# Side-chain choices for a minibinder against an Hsp90 activator homologue domain

The starting design is a 69-residue helical minibinder that rests its first and third helices and nearby loops against the target, Activator of Hsp90 ATPase homologue 1/2-like C-terminal domain-containing protein.

Target sequence: MSDPTLTDHSTTAEIHVARPPQVVWAELMHPSARWMLGMNVETDFMPGSPVTFEGHYMGREFADWGTVVAVERPRLLHFTHFSPTMGLPDVPENYHDIAITLEPDDSGTRVRVVERNIETADRAERAHALWTKALATLAGHD

Starting binder: GIKILTDEEEERLMAKAEKRLEKILAPASAGKVDEEVRKMARELIADLEDVAFIKAAYAIHILKQVLKQ

The two are predicted to dock like this:
Amino acid sequence: MSDPTLTDHSTTAEIHVARPPQVVWAELMHPSARWMLGMNVETDFMPGSPVTFEGHYMGREFADWGTVVAVERPRLLHFTHFSPTMGLPDVPENYHDIAITLEPDDSGTRVRVVERNIETADRAERAHALWTKALATLAGHD
Amino acid sequence: GIKILTDEEEERLMAKAEKRLEKILAPASAGKVDEEVRKMARELIADLEDVAFIKAAYAIHILKQVLKQ
Repeated sequence: MSDPTLTDHSTTAEIHVARPPQVVWAELMHPSARWMLGMNVETDFMPGSPVTFEGHYMGREFADWGTVVAVERPRLLHFTHFSPTMGLPDVPENYHDIAITLEPDDSGTRVRVVERNIETADRAERAHALWTKALATLAGHD
Repeated sequence: GIKILTDEEEERLMAKAEKRLEKILAPASAGKVDEEVRKMARELIADLEDVAFIKAAYAIHILKQVLKQ
């Protein structure tokens, strides 16, 4: 086995939004991306391009980053994510994989977030709670 | 387990946490990280670890940097 394997923890969070996928997609892609817990998201949304997530707290700047893997408007945004605050080396094995999908239904859109390659079950549980809160914020834009 | 708080609960929690952070960061920035400061940092980390809020994660990171001094 040529790949070091981290424990393959993952999480899925889901919410229904009473708006069509094109509207939900525009909210996800908004430069301020308020549903991302106040972080600024910067990317050109081209596969292979960088994506950065910037926050500010107590006079300090925080930045996470990754790479856009796939964008299929208006149904899929897939990117990798690395946070230096986790204390791990910046190598590919330590990047999380995040996929956001939008599936239409009779009354709006089912939004699902899957995050993979999480180091521990406890971190996966925390990620689930954070995504649940982020998705609830998104739903509040009805 | 991990707690999901209302926006109001988060605001109250983080306002208290920020006051505690200020008491820790003032001596830390002066290079005076004694056991009292370390104890305050550990206690605040423990209070924030089960809260699913991005600012709590930032605060924990800052506190861990203090403990490395």

Binder Met14, Glu18, Lys55, Tyr58 and Ile62 gather around target Tyr57, on a strand, while the binder's loops meet the target helix carrying Arg126 and Ala129. All structures and outcomes here come from computed models of the complex, with nothing measured. Each design alters the parent, meaning the best design so far.

## D7Q + M14F

What follows from removing a charge and adding a ring in the first helix?

The design ranks level with the parent, which stays. Gln7 loses the faint contact Asp7 has with target Lys133, and Phe14 lies against target Tyr57 as methionine does.

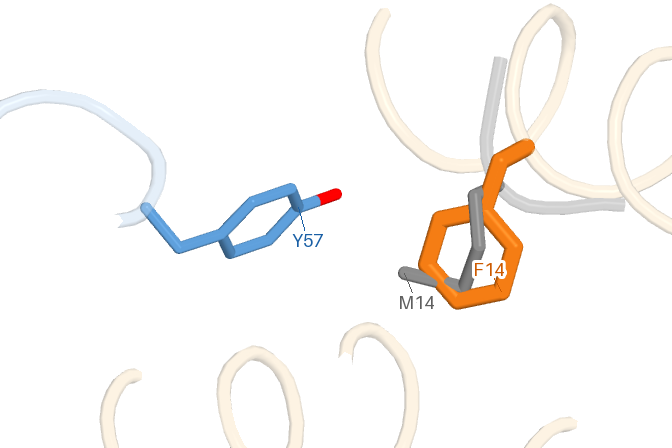
M14F beside target Tyr57, with the old side chain gray, the new one orange and target residues blue. These views use one predicted model apiece and draw its polar contacts as dashes; a bond that most other predictions lack is treated as absent in the text.

## H61Y

How does a larger ring fare at binder position 61?

It is predicted to be harmless, but is not kept. Tyrosine covers target Phe62 and Thr85, like histidine, while packing elsewhere on target Thr132 and Leu37 lapses.

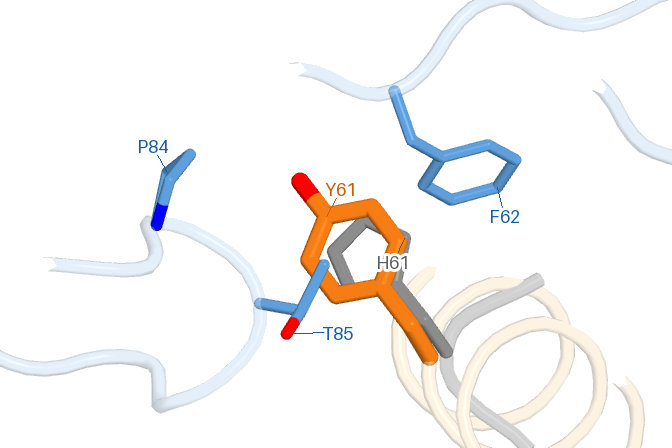
H61Y with target Phe62, Pro84 and Thr85.

## K55F + H61N

What if the third helix gains one ring and loses another?

Predicted binding is about the same, and the parent stands. Phe55 retains lysine's contact with target Tyr57 and adds target Met39 and Phe62, whereas Asn61 keeps target Thr85 but leaves Phe62. Gains and losses may cancel.

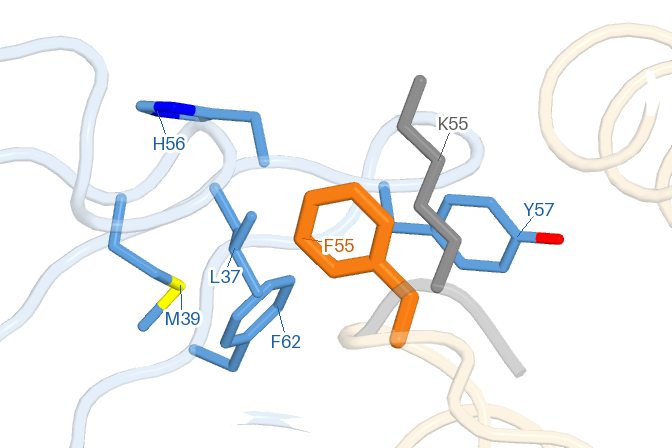
K55F among target Leu37, Met39, His56, Tyr57 and Phe62.

## D7I + L48K

Does it matter if an acid turns hydrophobic and a leucine turns positive?

This design ranks far lower and is dropped. The original residues only graze target Lys133 and Arg126, and the variant has no reliable placement. Lys48 might disturb the binder's core or repel target Arg126, but neither mutation is isolated.

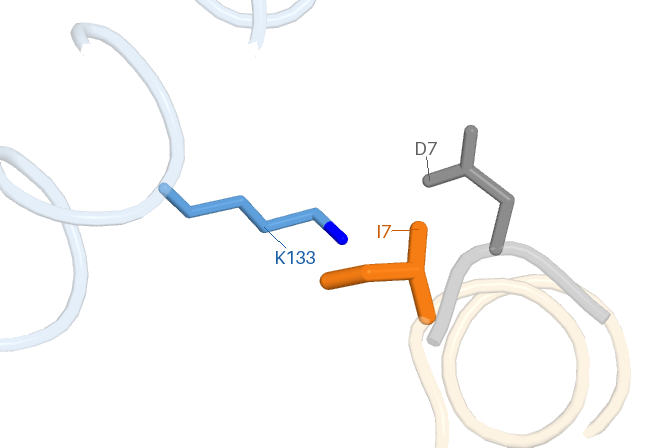
D7I near target Lys133, overlaid on the parent's pose.

## A52L + Y58H

How does a bulkier loop residue combine with a smaller ring?

Predicted binding is weaker, so the parent remains. There, Ala52 fits against target Ala129 and Leu130, and Tyr58 against target Gly55, Tyr57 and Phe62. The variant's position is uncertain, leaving crowding and lost aromatic packing as possibilities only.

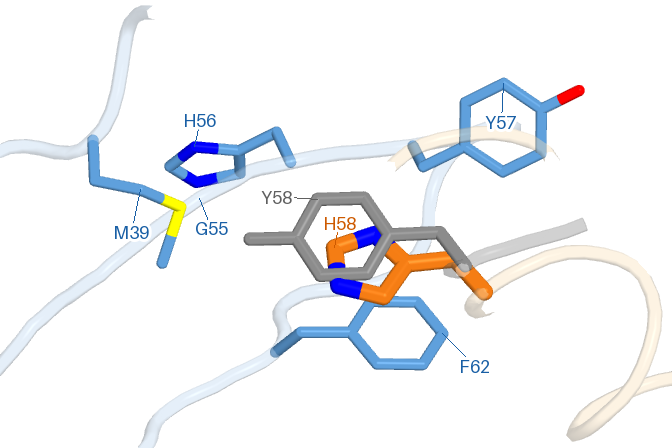
Y58H with target Met39, Gly55, His56, Tyr57 and Phe62.

## D50G

What does glycine do in the loop before the third helix?

The rank holds steady, and the mutation is left out. Asp50 merely brushes target Arg126 and glycine makes no lasting contact, so little seems at stake.

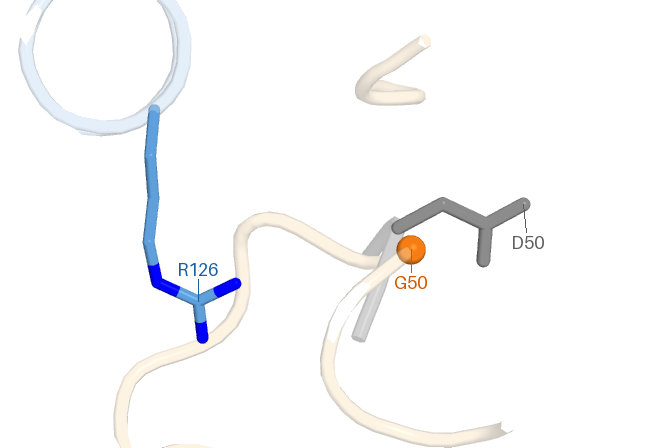
D50G beside target Arg126.

## E22I

What comes of a hydrophobic side chain at binder position 22?

The design ties with the parent and is set aside. Isoleucine could suit target Met58 chemically, but like glutamate it hardly reaches it.

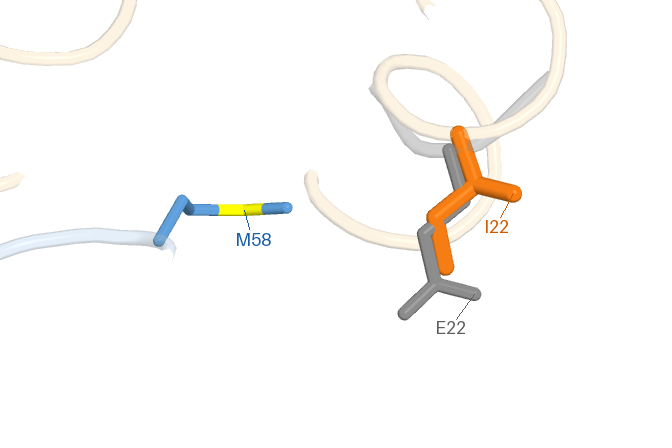
E22I beside target Met58.

## G1R

How does arginine fare at the binder's amino terminus?

Predicted binding is essentially unchanged, and glycine stays. Both residues only skim target Glu125, with no salt bridge from arginine despite the opposite charges.

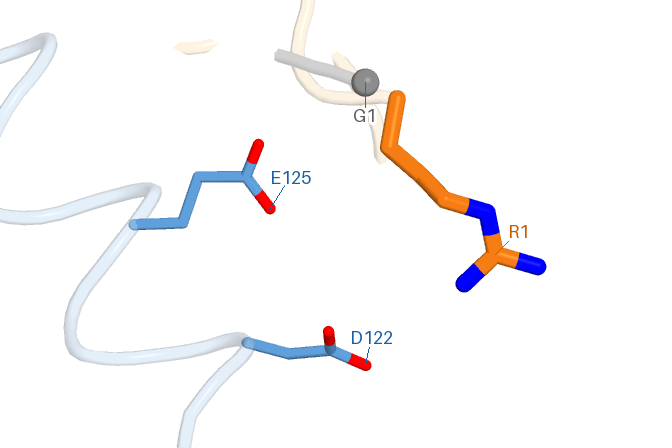
G1R near target Asp122 and Glu125.

## I4A

What happens when binder Ile4 is shortened?

The mutation is predicted to be harmless, though it is not adopted. Alanine gives up isoleucine's packing against target Ala129 and Thr132, suggesting those contacts contribute little.

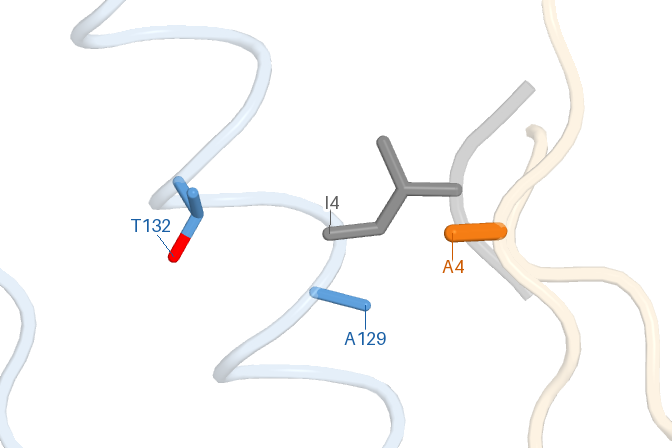
I4A with target Ala129 and Thr132.

## A57I

What happens when binder Ala57 is enlarged?

The design ranks higher and becomes the parent. Alanine has no consistent partner, whereas isoleucine reaches target Thr85 and Arg126. It probably fills a gap between threonine's methyl group and arginine's hydrocarbon stem, outweighing packing lost elsewhere by binder Ile4, Met14 and Tyr58.

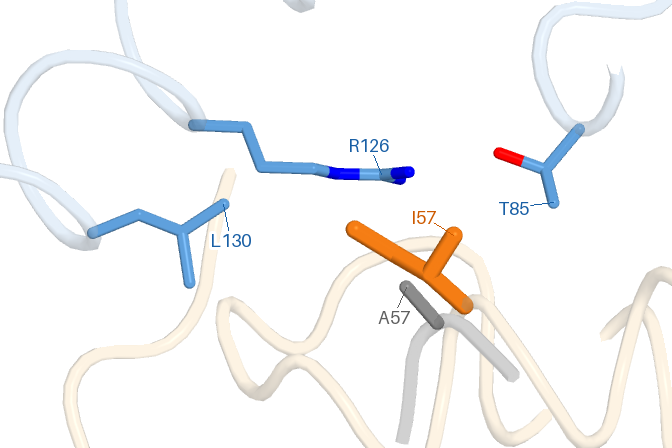
A57I with target Thr85, Arg126 and Leu130.

## E18S + H61Y

How does serine at binder position 18 pair with tyrosine at 61?

This design is predicted to bind more tightly, and both mutations carry forward. Ser18 preserves glutamate's hydrogen bond to target Tyr57 but shifts its packing to target Met58. Tyr61 keeps target Thr85 and loses target Phe62, while binder Met14, Glu22 and Ile54 gain contacts. H61Y alone is neutral in an earlier parent, which points toward serine or the combination without settling the credit.

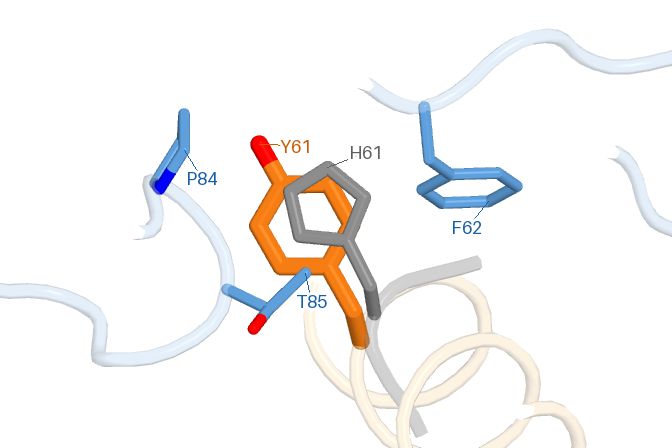
H61Y beside target Phe62, Pro84 and Thr85.

## I62W

What does tryptophan do at binder position 62?

It ranks alongside the parent and is not retained. Like isoleucine, it meets target Tyr57, Arg60 and Phe62. Backbone hydrogen bonds appear elsewhere, but binder Tyr58 loses much of its packing, perhaps because the rings compete for space.

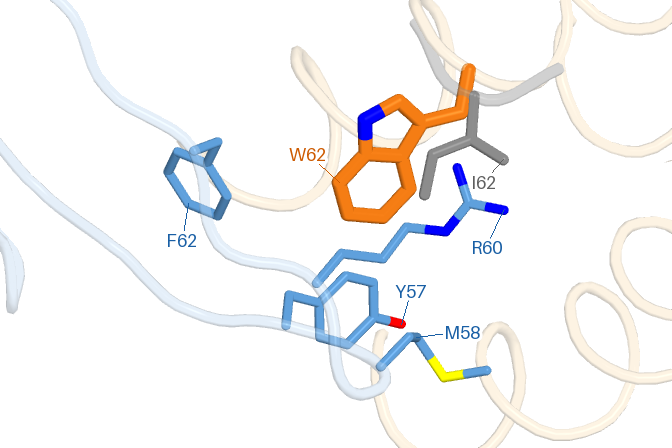
I62W among target Tyr57, Met58, Arg60 and Phe62.

## Y58V + I62D

What if valine and aspartate take these neighbouring turns of the third helix?

The result is far inferior by the score and is discarded. The parent's Tyr58 and Ile62 both cover target Tyr57 and Phe62, while the variant cannot be placed with confidence. Removing a ring and putting charge against an aromatic patch are both plausible causes.

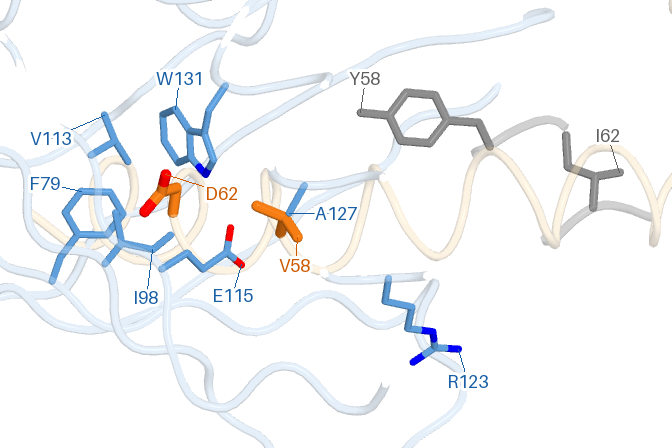
Y58V + I62D overlaid on the parent's pose, with target residues including Phe79, Arg123 and Trp131.

## E10N

How does a neutral amide compare with binder Glu10?

Predicted binding is stronger, making this the new parent. Glutamate's salt bridge to target Lys133 gives way to a glancing contact, but that lysine gains a hydrogen bond with the backbone of binder Leu5. Binder Tyr61 also reaches target Pro84, while binder Ile54 loses packing. The shorter side chain may free the lysine for a more favorable arrangement.

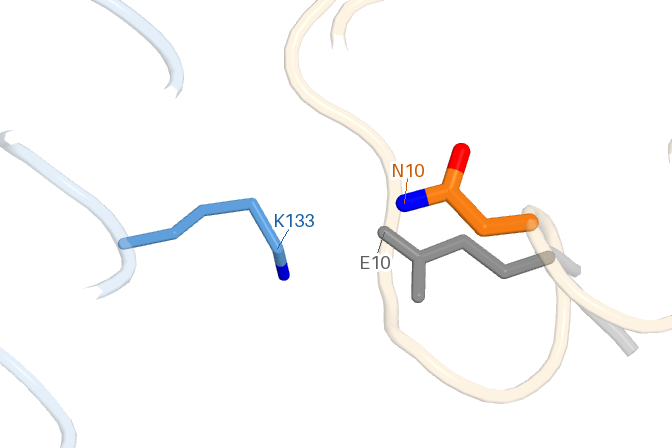
E10N beside target Lys133.

## L25E

What does an acid contribute at binder position 25?

The rank hardly moves, so leucine stays. Leucine only grazes target Met58 and Arg60, whereas glutamate forms a salt bridge with that arginine. The cost of shedding water may offset the attraction.

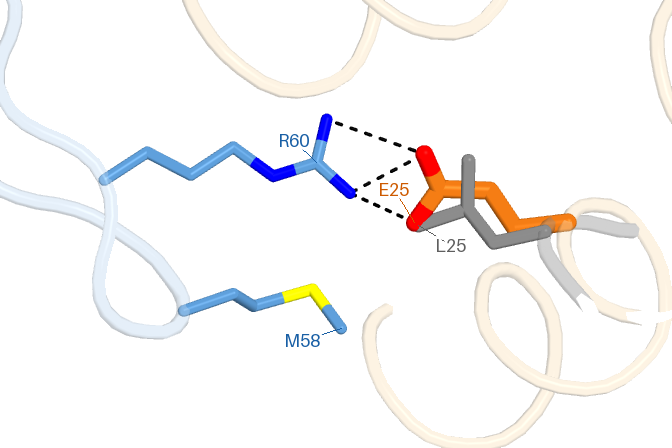
L25E with target Met58 and Arg60.

## I4E + K55N

How do an acid near the terminus and an amide in the third helix fare together?

The pair is predicted to be harmless and is not carried on. Glu4 largely loses isoleucine's contacts with target Ala129 and Lys133, while Asn55 takes over lysine's place against target Tyr57.

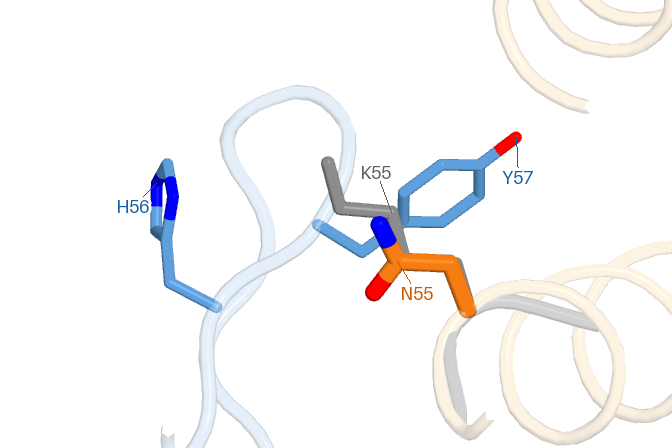
K55N with target His56 and Tyr57.

## L48Q + I62Y

What follows when two aliphatic residues become glutamine and tyrosine?

The design is predicted to bind far more weakly and is rejected. In the parent, Leu48 scarcely meets target Arg126 and Ile62 lies on target Tyr57, Arg60 and Phe62; the variant has no dependable pose. Since position 62 tolerates tryptophan, suspicion leans toward losing Leu48, though tyrosine could also be responsible.

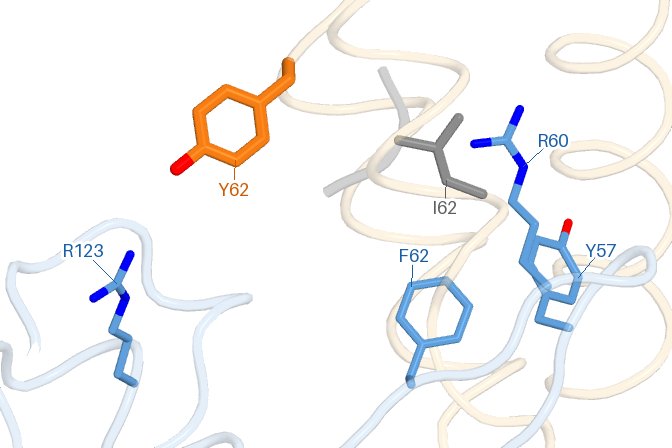
I62Y overlaid on the parent's pose, with target Tyr57, Arg60, Phe62 and Arg123.

## S18N + F53S

What if binder position 18 grows while a loop loses its ring?

Predicted binding stays comparable, and the parent is kept. Asn18 maintains serine's hydrogen bond to target Tyr57 and adds packing there. Position 53 makes only slight contact with target Leu130 either way.

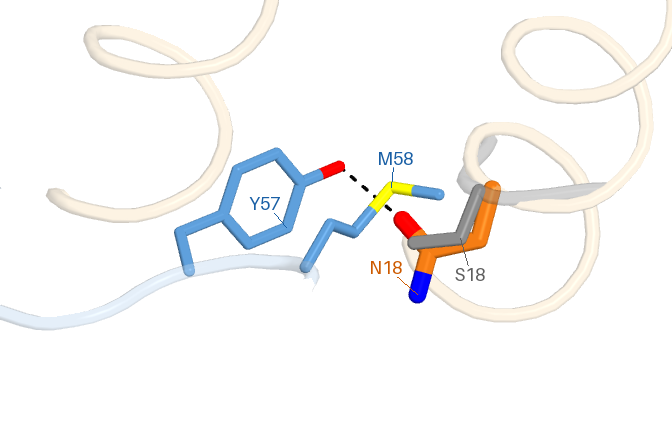
S18N with target Tyr57 and Met58.

## A59Y

How does tyrosine fare in place of binder Ala59?

It is predicted to be very harmful and is not kept. Alanine sits against target Tyr57, but tyrosine meets target Met58 instead, and binder Met14, Ser18 and Leu21 all lose their hold on target Tyr57. The ring likely crowds the space that residue occupies.

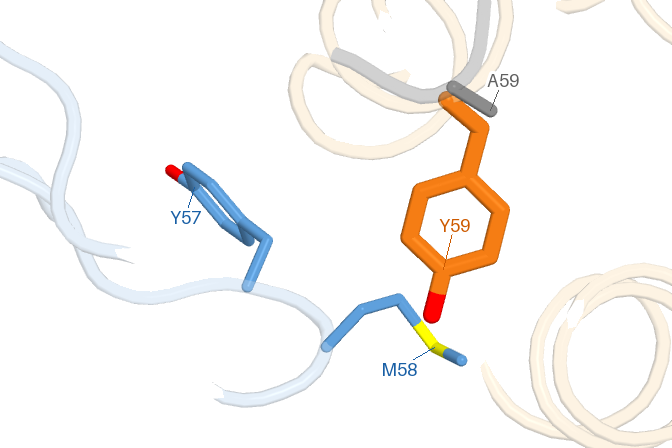
A59Y with target Tyr57 and Met58.

## The final design and what the target wants

The best design carries E10N + E18S + A57I + H61Y. It ranks far higher than the start, with a confidently predicted interface.

Final binder: GIKILTDEENERLMAKASKRLEKILAPASAGKVDEEVRKMARELIADLEDVAFIKAIYAIYILKQVLKQ

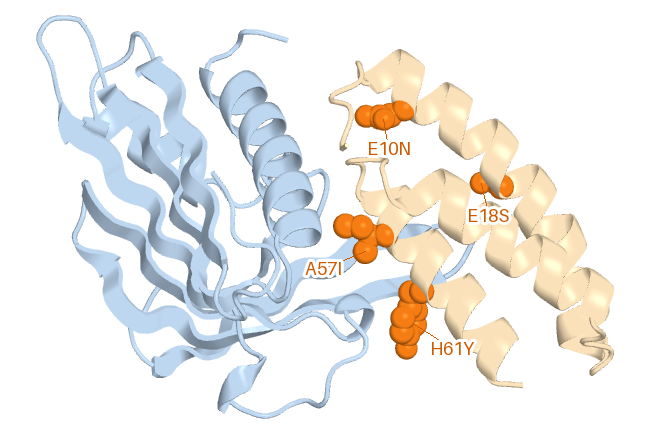
The final complex, with the target pale blue, the binder pale orange and side chains that differ from the start as orange spheres.

The predictions favor enclosing target Tyr57 and covering its neighbours Met58 and Phe62. On the binder, that means hydrophobic side chains at 14, 21 and 62, tyrosine at 58, a small residue at 59, and a hydrogen-bonding one such as serine or asparagine at 18. They also favor isoleucine at binder position 57, against target Thr85 and Arg126, and asparagine over glutamate at 10, near target Lys133. Binder Tyr61 fits against target Pro84 and Thr85, though it shows no benefit alone.

The models argue against bulk at binder position 59 and, less certainly because the mutations come in pairs, against polar residues at 48, smaller ones at 58 or an acid at 62. Peripheral changes at binder positions 1, 4, 22, 25 and 50 make little predicted difference, even when one adds a salt bridge.